# Editing a minibinder against a Methanobacterium monooxygenase

The surface this binder covers is a set of strands, rich in hydrophobic side chains and bordered by largely polar loops, on an antibiotic biosynthesis monooxygenase from Methanobacterium. The binder is helical and 92 residues long. All structures and outcomes here are computed, not measured.

Target sequence: MTFVLVIHRVEDYTKWKPVYDEDGATRKAKGSKGASVLRNTKDPNHLVVITEWENLEKAKDFTESDDLKNTMLKAGVVGKPAVFYLEEIEKTPY

Starting binder: SPRRNREAKARFLVVFAEFYEAVENGEMNEELFAEYVAEFLELIAQLSVPAAERLYLLVRSIVRQIEPELRGWFERMLRPFRRALIRALAAQ

Modelled complex:
Amino acid sequence: MTFVLVIHRVEDYTKWKPVYDEDGATRKAKGSKGASVLRNTKDPNHLVVITEWENLEKAKDFTESDDLKNTMLKAGVVGKPAVFYLEEIEKTPY
Amino acid sequence: SPRRNREAKARFLVVFAEFYEAVENGEMNEELFAEYVAEFLELIAQLSVPAAERLYLLVRSIVRQIEPELRGWFERMLRPFRRALIRALAAQ
């Protein structure tokens, strides 16, 4: 199981969220198994997005695509997102 | 508790994102670094020892993926983290 951790800032969370949600079907079709969105309570436009993927190849194909770059610009993502690929070593109930 | 672990981990990752941004923008300095390390250690202390160990390994994996020119502050942050984890393991 592969995870992608993305750190980025957005111009306006309320404008970002609908674009992110609309892209959900694309993520699912490309092999995403779900996501968690974390938001800094002190800065609501600074986000950590963690997406789960079937494998590394599918995660990279989506994450590094020109389509996602264009979607991020549409969504108001500011600057260059920090992107990290992680492998699940262990899954525990707690 | 599982909820407490999840909440502390989530807060850690948000603070890590702030730390990352400060380093990337060239804004990190010794005073700010000490403030971030103190906050990281406070959050780590709220985790169970197994959860803290897993978070350490995750952060170490992230740091290895950071561009070399930015990595120094992150490598420095890992040292007190590892030290705190070793102390917690020894106390079990």

Each mutant is made from, and compared with, the incumbent, the best binder so far.

## Y20R

Binder Y20, in helix 1, rests against target I7, A82 and F84. Does Y20R improve or worsen binding?

Prediction: It worsens it greatly. No reliable complex emerges, probably because arginine brings charge to a hydrophobic patch suited to a ring.

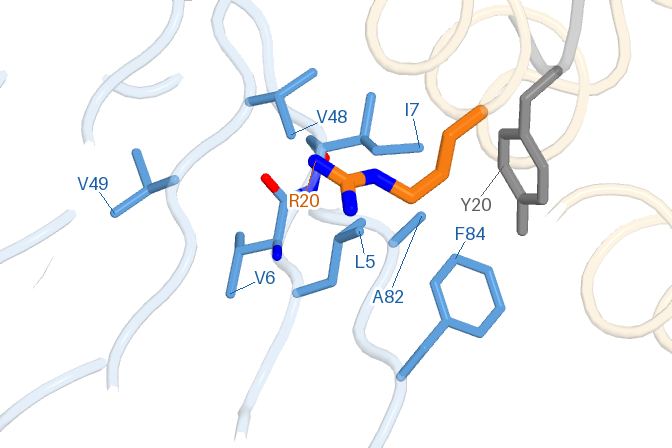
Y20R overlaid on the incumbent's pose near target I7, A82 and F84, with the old side chain gray, the new orange and target residues blue. Throughout, dashed lines are the polar contacts of just the one model drawn; only those that persist from model to model count as bonds in the text.

## R11W

Binder R11, in helix 1, lies near the similarly positive target K42. What is the expected outcome of R11W?

Prediction: Probably diminished binding. The binder's placement becomes uncertain. Removing a repulsion ought to help, so the contacts do not explain this loss.

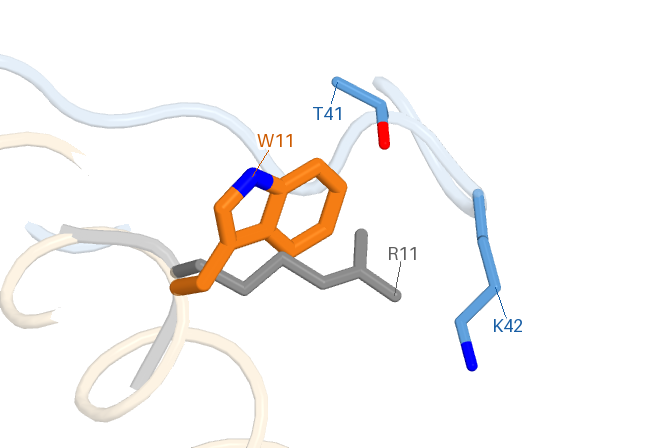
R11W beside target T41 and K42.

## Q65Y

Binder Q65, in helix 3, touches target F84 and hydrogen-bonds to the backbone of Y85. Does Q65Y make the binder stick better?

Prediction: No, it makes binding far worse. The mutant has no dependable docking position. Tyrosine likely cannot reproduce the amide's hydrogen bond in that space.

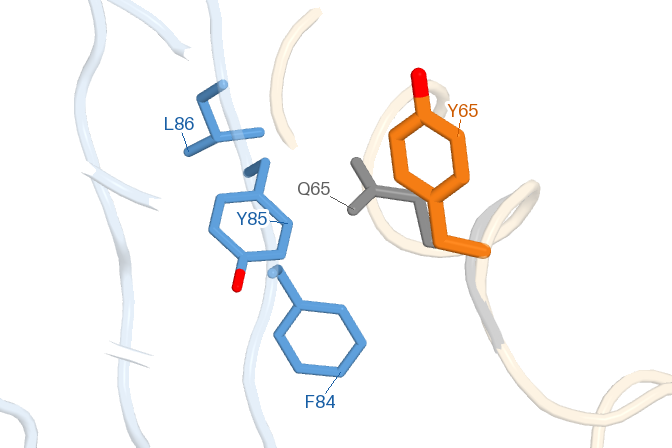
Q65Y overlaid on the incumbent's pose near target F84, Y85 and L86.

## A17V

Binder A17, in helix 1, sits against target I7. Does A17V help or hurt binding?

Prediction: It hurts badly. No convincing bound structure results, suggesting that valine's two extra methyl groups hold the helix off the strands.

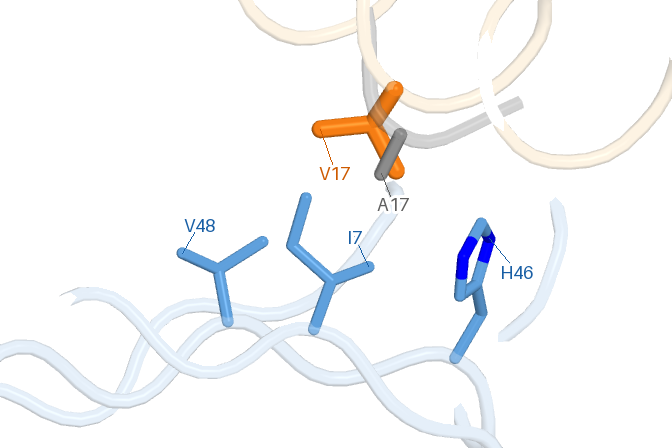
A17V beside target I7, H46 and V48.

## Y20K

The ring of binder Y20 covers target I7, A82 and F84. What should we expect from Y20K?

Prediction: Probably much weaker binding. As with arginine, the complex is unresolved, and this patch seems to reject a flexible, charged side chain.

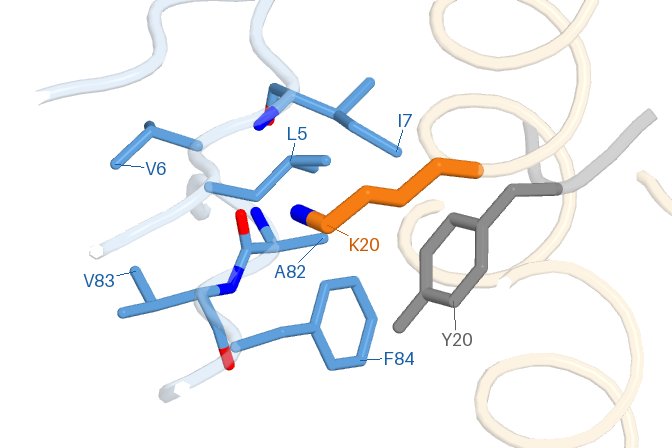
Y20K overlaid on the incumbent's pose near target I7, A82 and F84.

## L58M

Binder L58, in helix 3, leans on target L86. Does L58M tighten binding?

Prediction: Yes, it improves binding, and this mutant becomes the incumbent. M58 meets the same target leucine, perhaps fitting it better because methionine is unbranched and flexible.

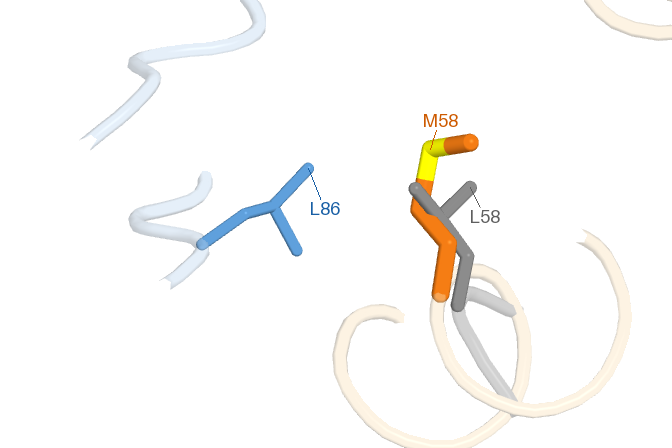
L58M beside target L86.

## P2V

Binder P2, at the start of helix 1, touches target Y94. Does P2V strengthen or weaken binding?

Prediction: Neither; it looks neutral, and the incumbent keeps proline. V2 makes no lasting target contact, so this peripheral interaction probably contributes little.

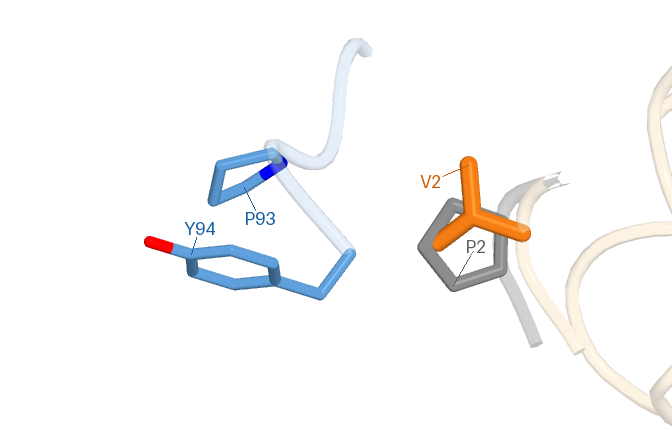
P2V beside target P93 and Y94.

## M58F

Binder M58 lies against target L86. What is the likely effect of M58F?

Prediction: Probably a large loss of binding. The binder cannot be placed reliably. A rigid ring may be too bulky where leucine and methionine both fit.

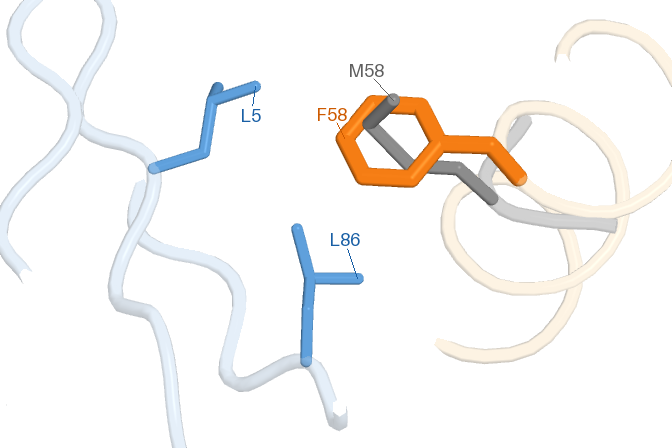
M58F beside target L5 and L86.

## R54Q

Binder R54, in helix 3, hydrogen-bonds to target T92 and the backbone of Y94. Does R54Q give a better grip?

Prediction: Yes, binding improves, making R54Q/L58M the incumbent. Q54 only grazes target E90, and binder E21 now lies near the likewise negative target D43. These contacts do not account for the gain.

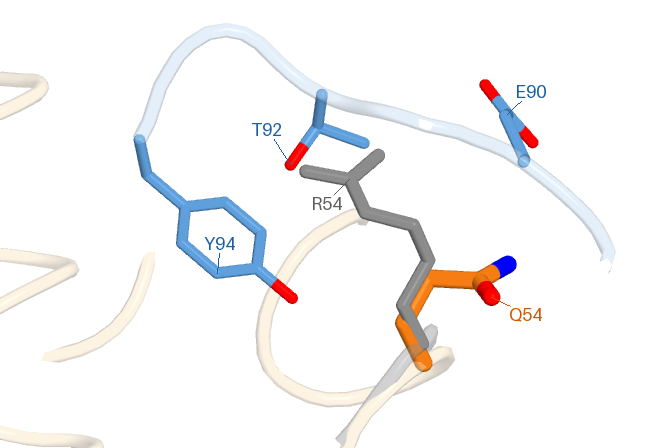
R54Q beside target E90, T92 and Y94.

## E18L

Binder E18, in helix 1, hydrogen-bonds to target N40. Does E18L improve or worsen binding?

Prediction: It worsens it sharply. L18 touches target H46 instead, and binder F16 loses target I7. Two like-charge pairings also disappear, binder R11 with target K42 and binder E21 with target D43, but that relief apparently cannot offset the lost hydrogen bond and packing.

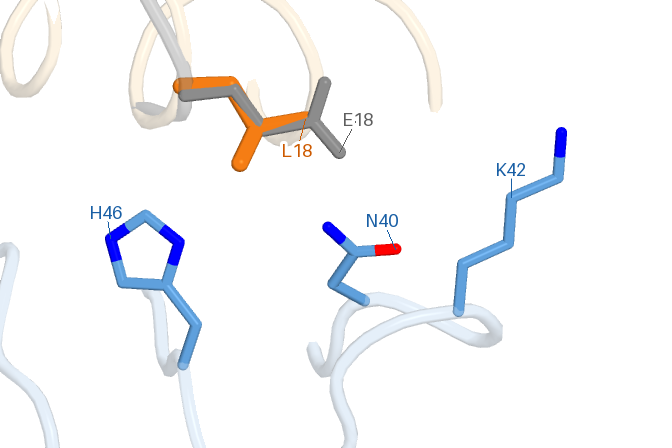
E18L beside target N40, K42 and H46.

## I66Y

Binder I66, in a loop, contacts target F84. What is the expected outcome of I66Y?

Prediction: Probably greatly diminished binding. No trustworthy arrangement appears, possibly because tyrosine crowds the binder residues gathered around target F84.

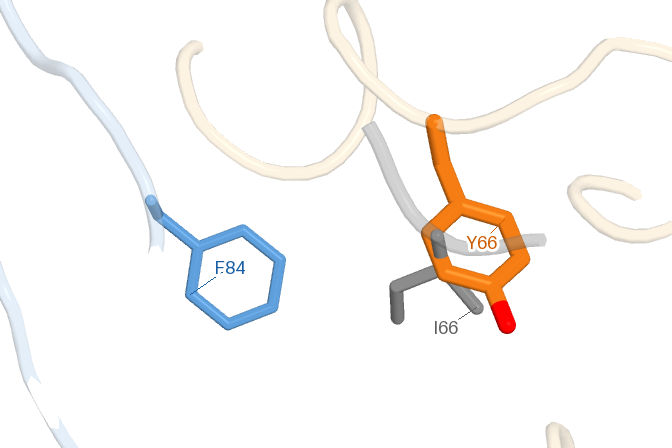
I66Y beside target F84.

## V14Q

Binder V14, in helix 1, rests on target N40. Does V14Q make the binder stick better?

Prediction: No, binding stays roughly where it was, and valine remains. Q14 keeps that contact and hydrogen-bonds to the backbone of target R39, which may merely repay the cost of taking an amide out of water.

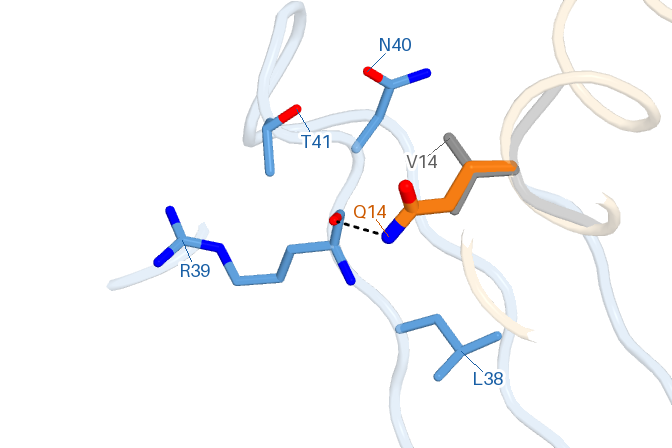
V14Q beside target R39 and N40.

## A10D

Binder A10, in helix 1, touches target L38. Does A10D help or hurt binding?

Prediction: It helps, and A10D/R54Q/L58M becomes the incumbent. D10 still touches target L38, while binder E18 gains packing against target N40. The helix may settle better beside that loop, though the cause is unclear.

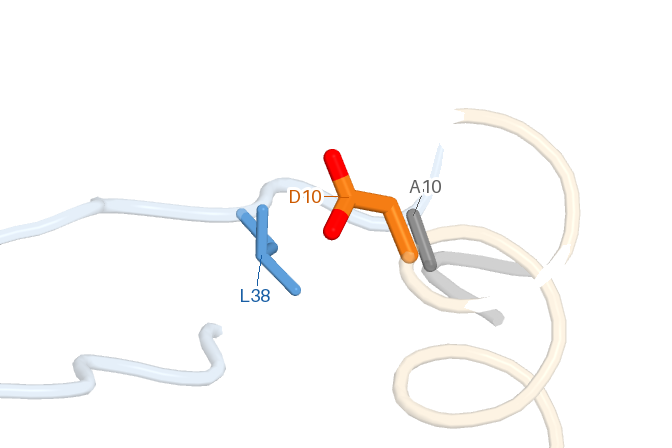
A10D beside target L38.

## I62F

Binder I62, in helix 3, presses on target F84. What should we expect from I62F?

Prediction: Probably much weaker binding. The mutant finds no clear binding position. Both side chains are hydrophobic, so size or shape is the likely problem.

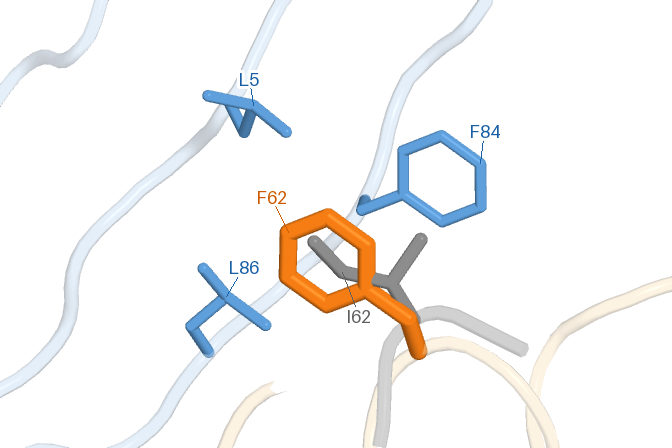
I62F beside target L5, F84 and L86.

## I62K

Binder I62 gives target F84 a nonpolar partner. Does I62K tighten binding?

Prediction: No, it makes binding far worse, again without a credible complex. Burying a charge is probably costly, and the two edits here suggest a need for a compact hydrophobic residue.

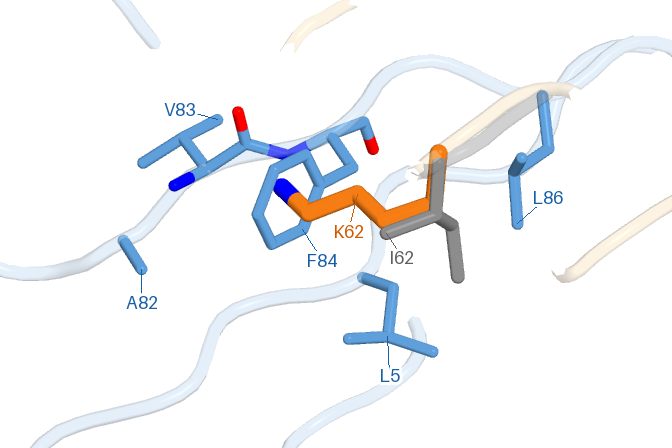
I62K overlaid on the incumbent's pose near target L5, F84 and L86.

## Q54M

In the current incumbent, binder Q54 hydrogen-bonds to the backbone of target E90. Does Q54M strengthen or weaken binding?

Prediction: It weakens it severely, leaving the docking uncertain. Unlike arginine and glutamine, methionine has no side-chain hydrogen-bond donor, which this part of the target may require.

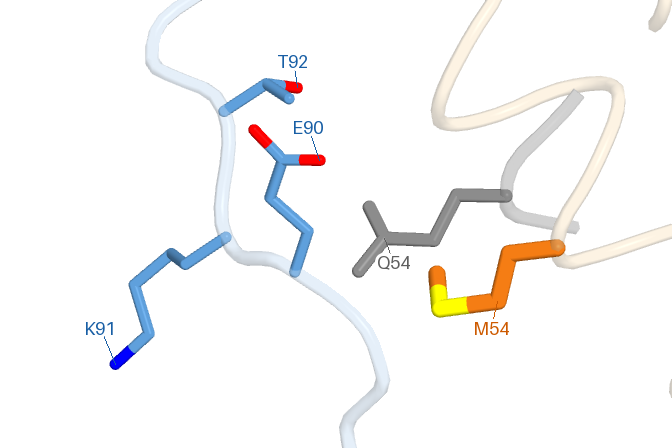
Q54M overlaid on the incumbent's pose near target E90, K91 and T92.

## Q65M

Binder Q65 still meets target F84 and hydrogen-bonds to the Y85 backbone. What is the likely effect of Q65M?

Prediction: Probably a large loss of binding. No well-defined complex forms. Methionine is close to glutamine in size yet suffers as tyrosine does, pointing to the amide as the important feature.

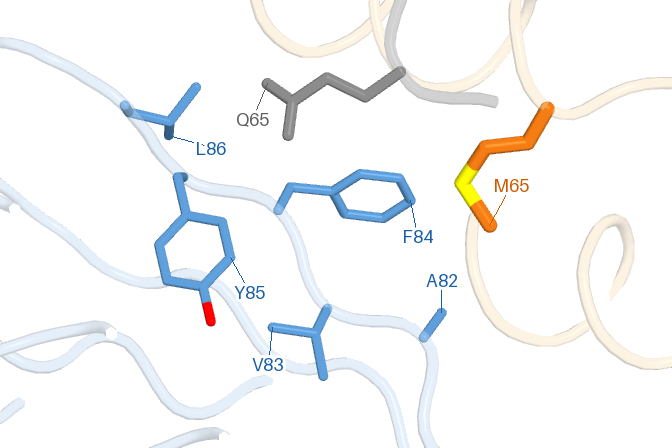
Q65M overlaid on the incumbent's pose near target F84, Y85 and L86.

## E18D

Binder E18 now touches and hydrogen-bonds to target N40 and forms a salt bridge with target K42. Does E18D give a better grip?

Prediction: No, it makes binding worse. D18 hydrogen-bonds to target N40 and H46 but lacks the salt bridge, presumably through shorter reach. Keeping polar contacts may explain why the loss is milder than with leucine.

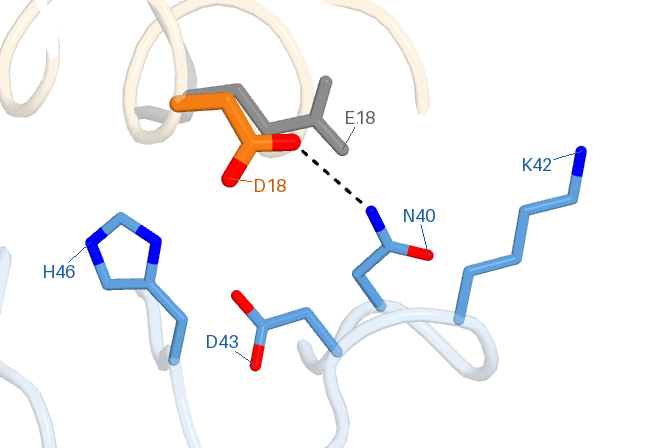
E18D beside target N40, K42, D43 and H46.

## What does this target want from a binder?

The best design is A10D/R54Q/L58M, predicted to bind far better than the start.

Final binder: SPRRNREAKDRFLVVFAEFYEAVENGEMNEELFAEYVAEFLELIAQLSVPAAEQLYLMVRSIVRQIEPELRGWFERMLRPFRRALIRALAAQ

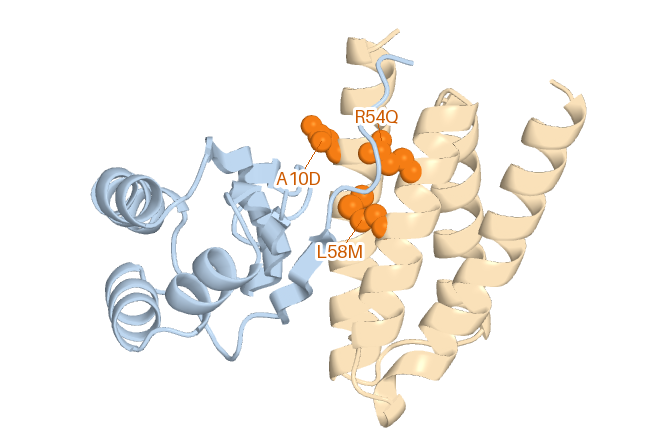
The final complex, with the target pale blue, the binder pale orange and the side chains changed by A10D/R54Q/L58M as orange spheres.

Over the strands, the predictions favor closely fitted hydrophobic contacts. Binder Y20 covers target I7, A82 and F84, and the small binder A17 fits against target I7. Binder I62 and I66 meet target F84, while flexible binder M58 suits target L86.

Around that core, they favor polar side chains of suitable reach: glutamines at binder positions 54 and 65 for the target backbone, glutamate at 18 for target N40 and K42, and aspartate over alanine at 10. Binder positions 2 and 14 tolerate the edits tried.

On the binder, the predictions argue against positive charge at 20 or 62, added bulk at 17, aromatic rings at 11, 58, 62, 65 or 66, and nonpolar replacements for the hydrogen-bonding residues at 18, 54 and 65.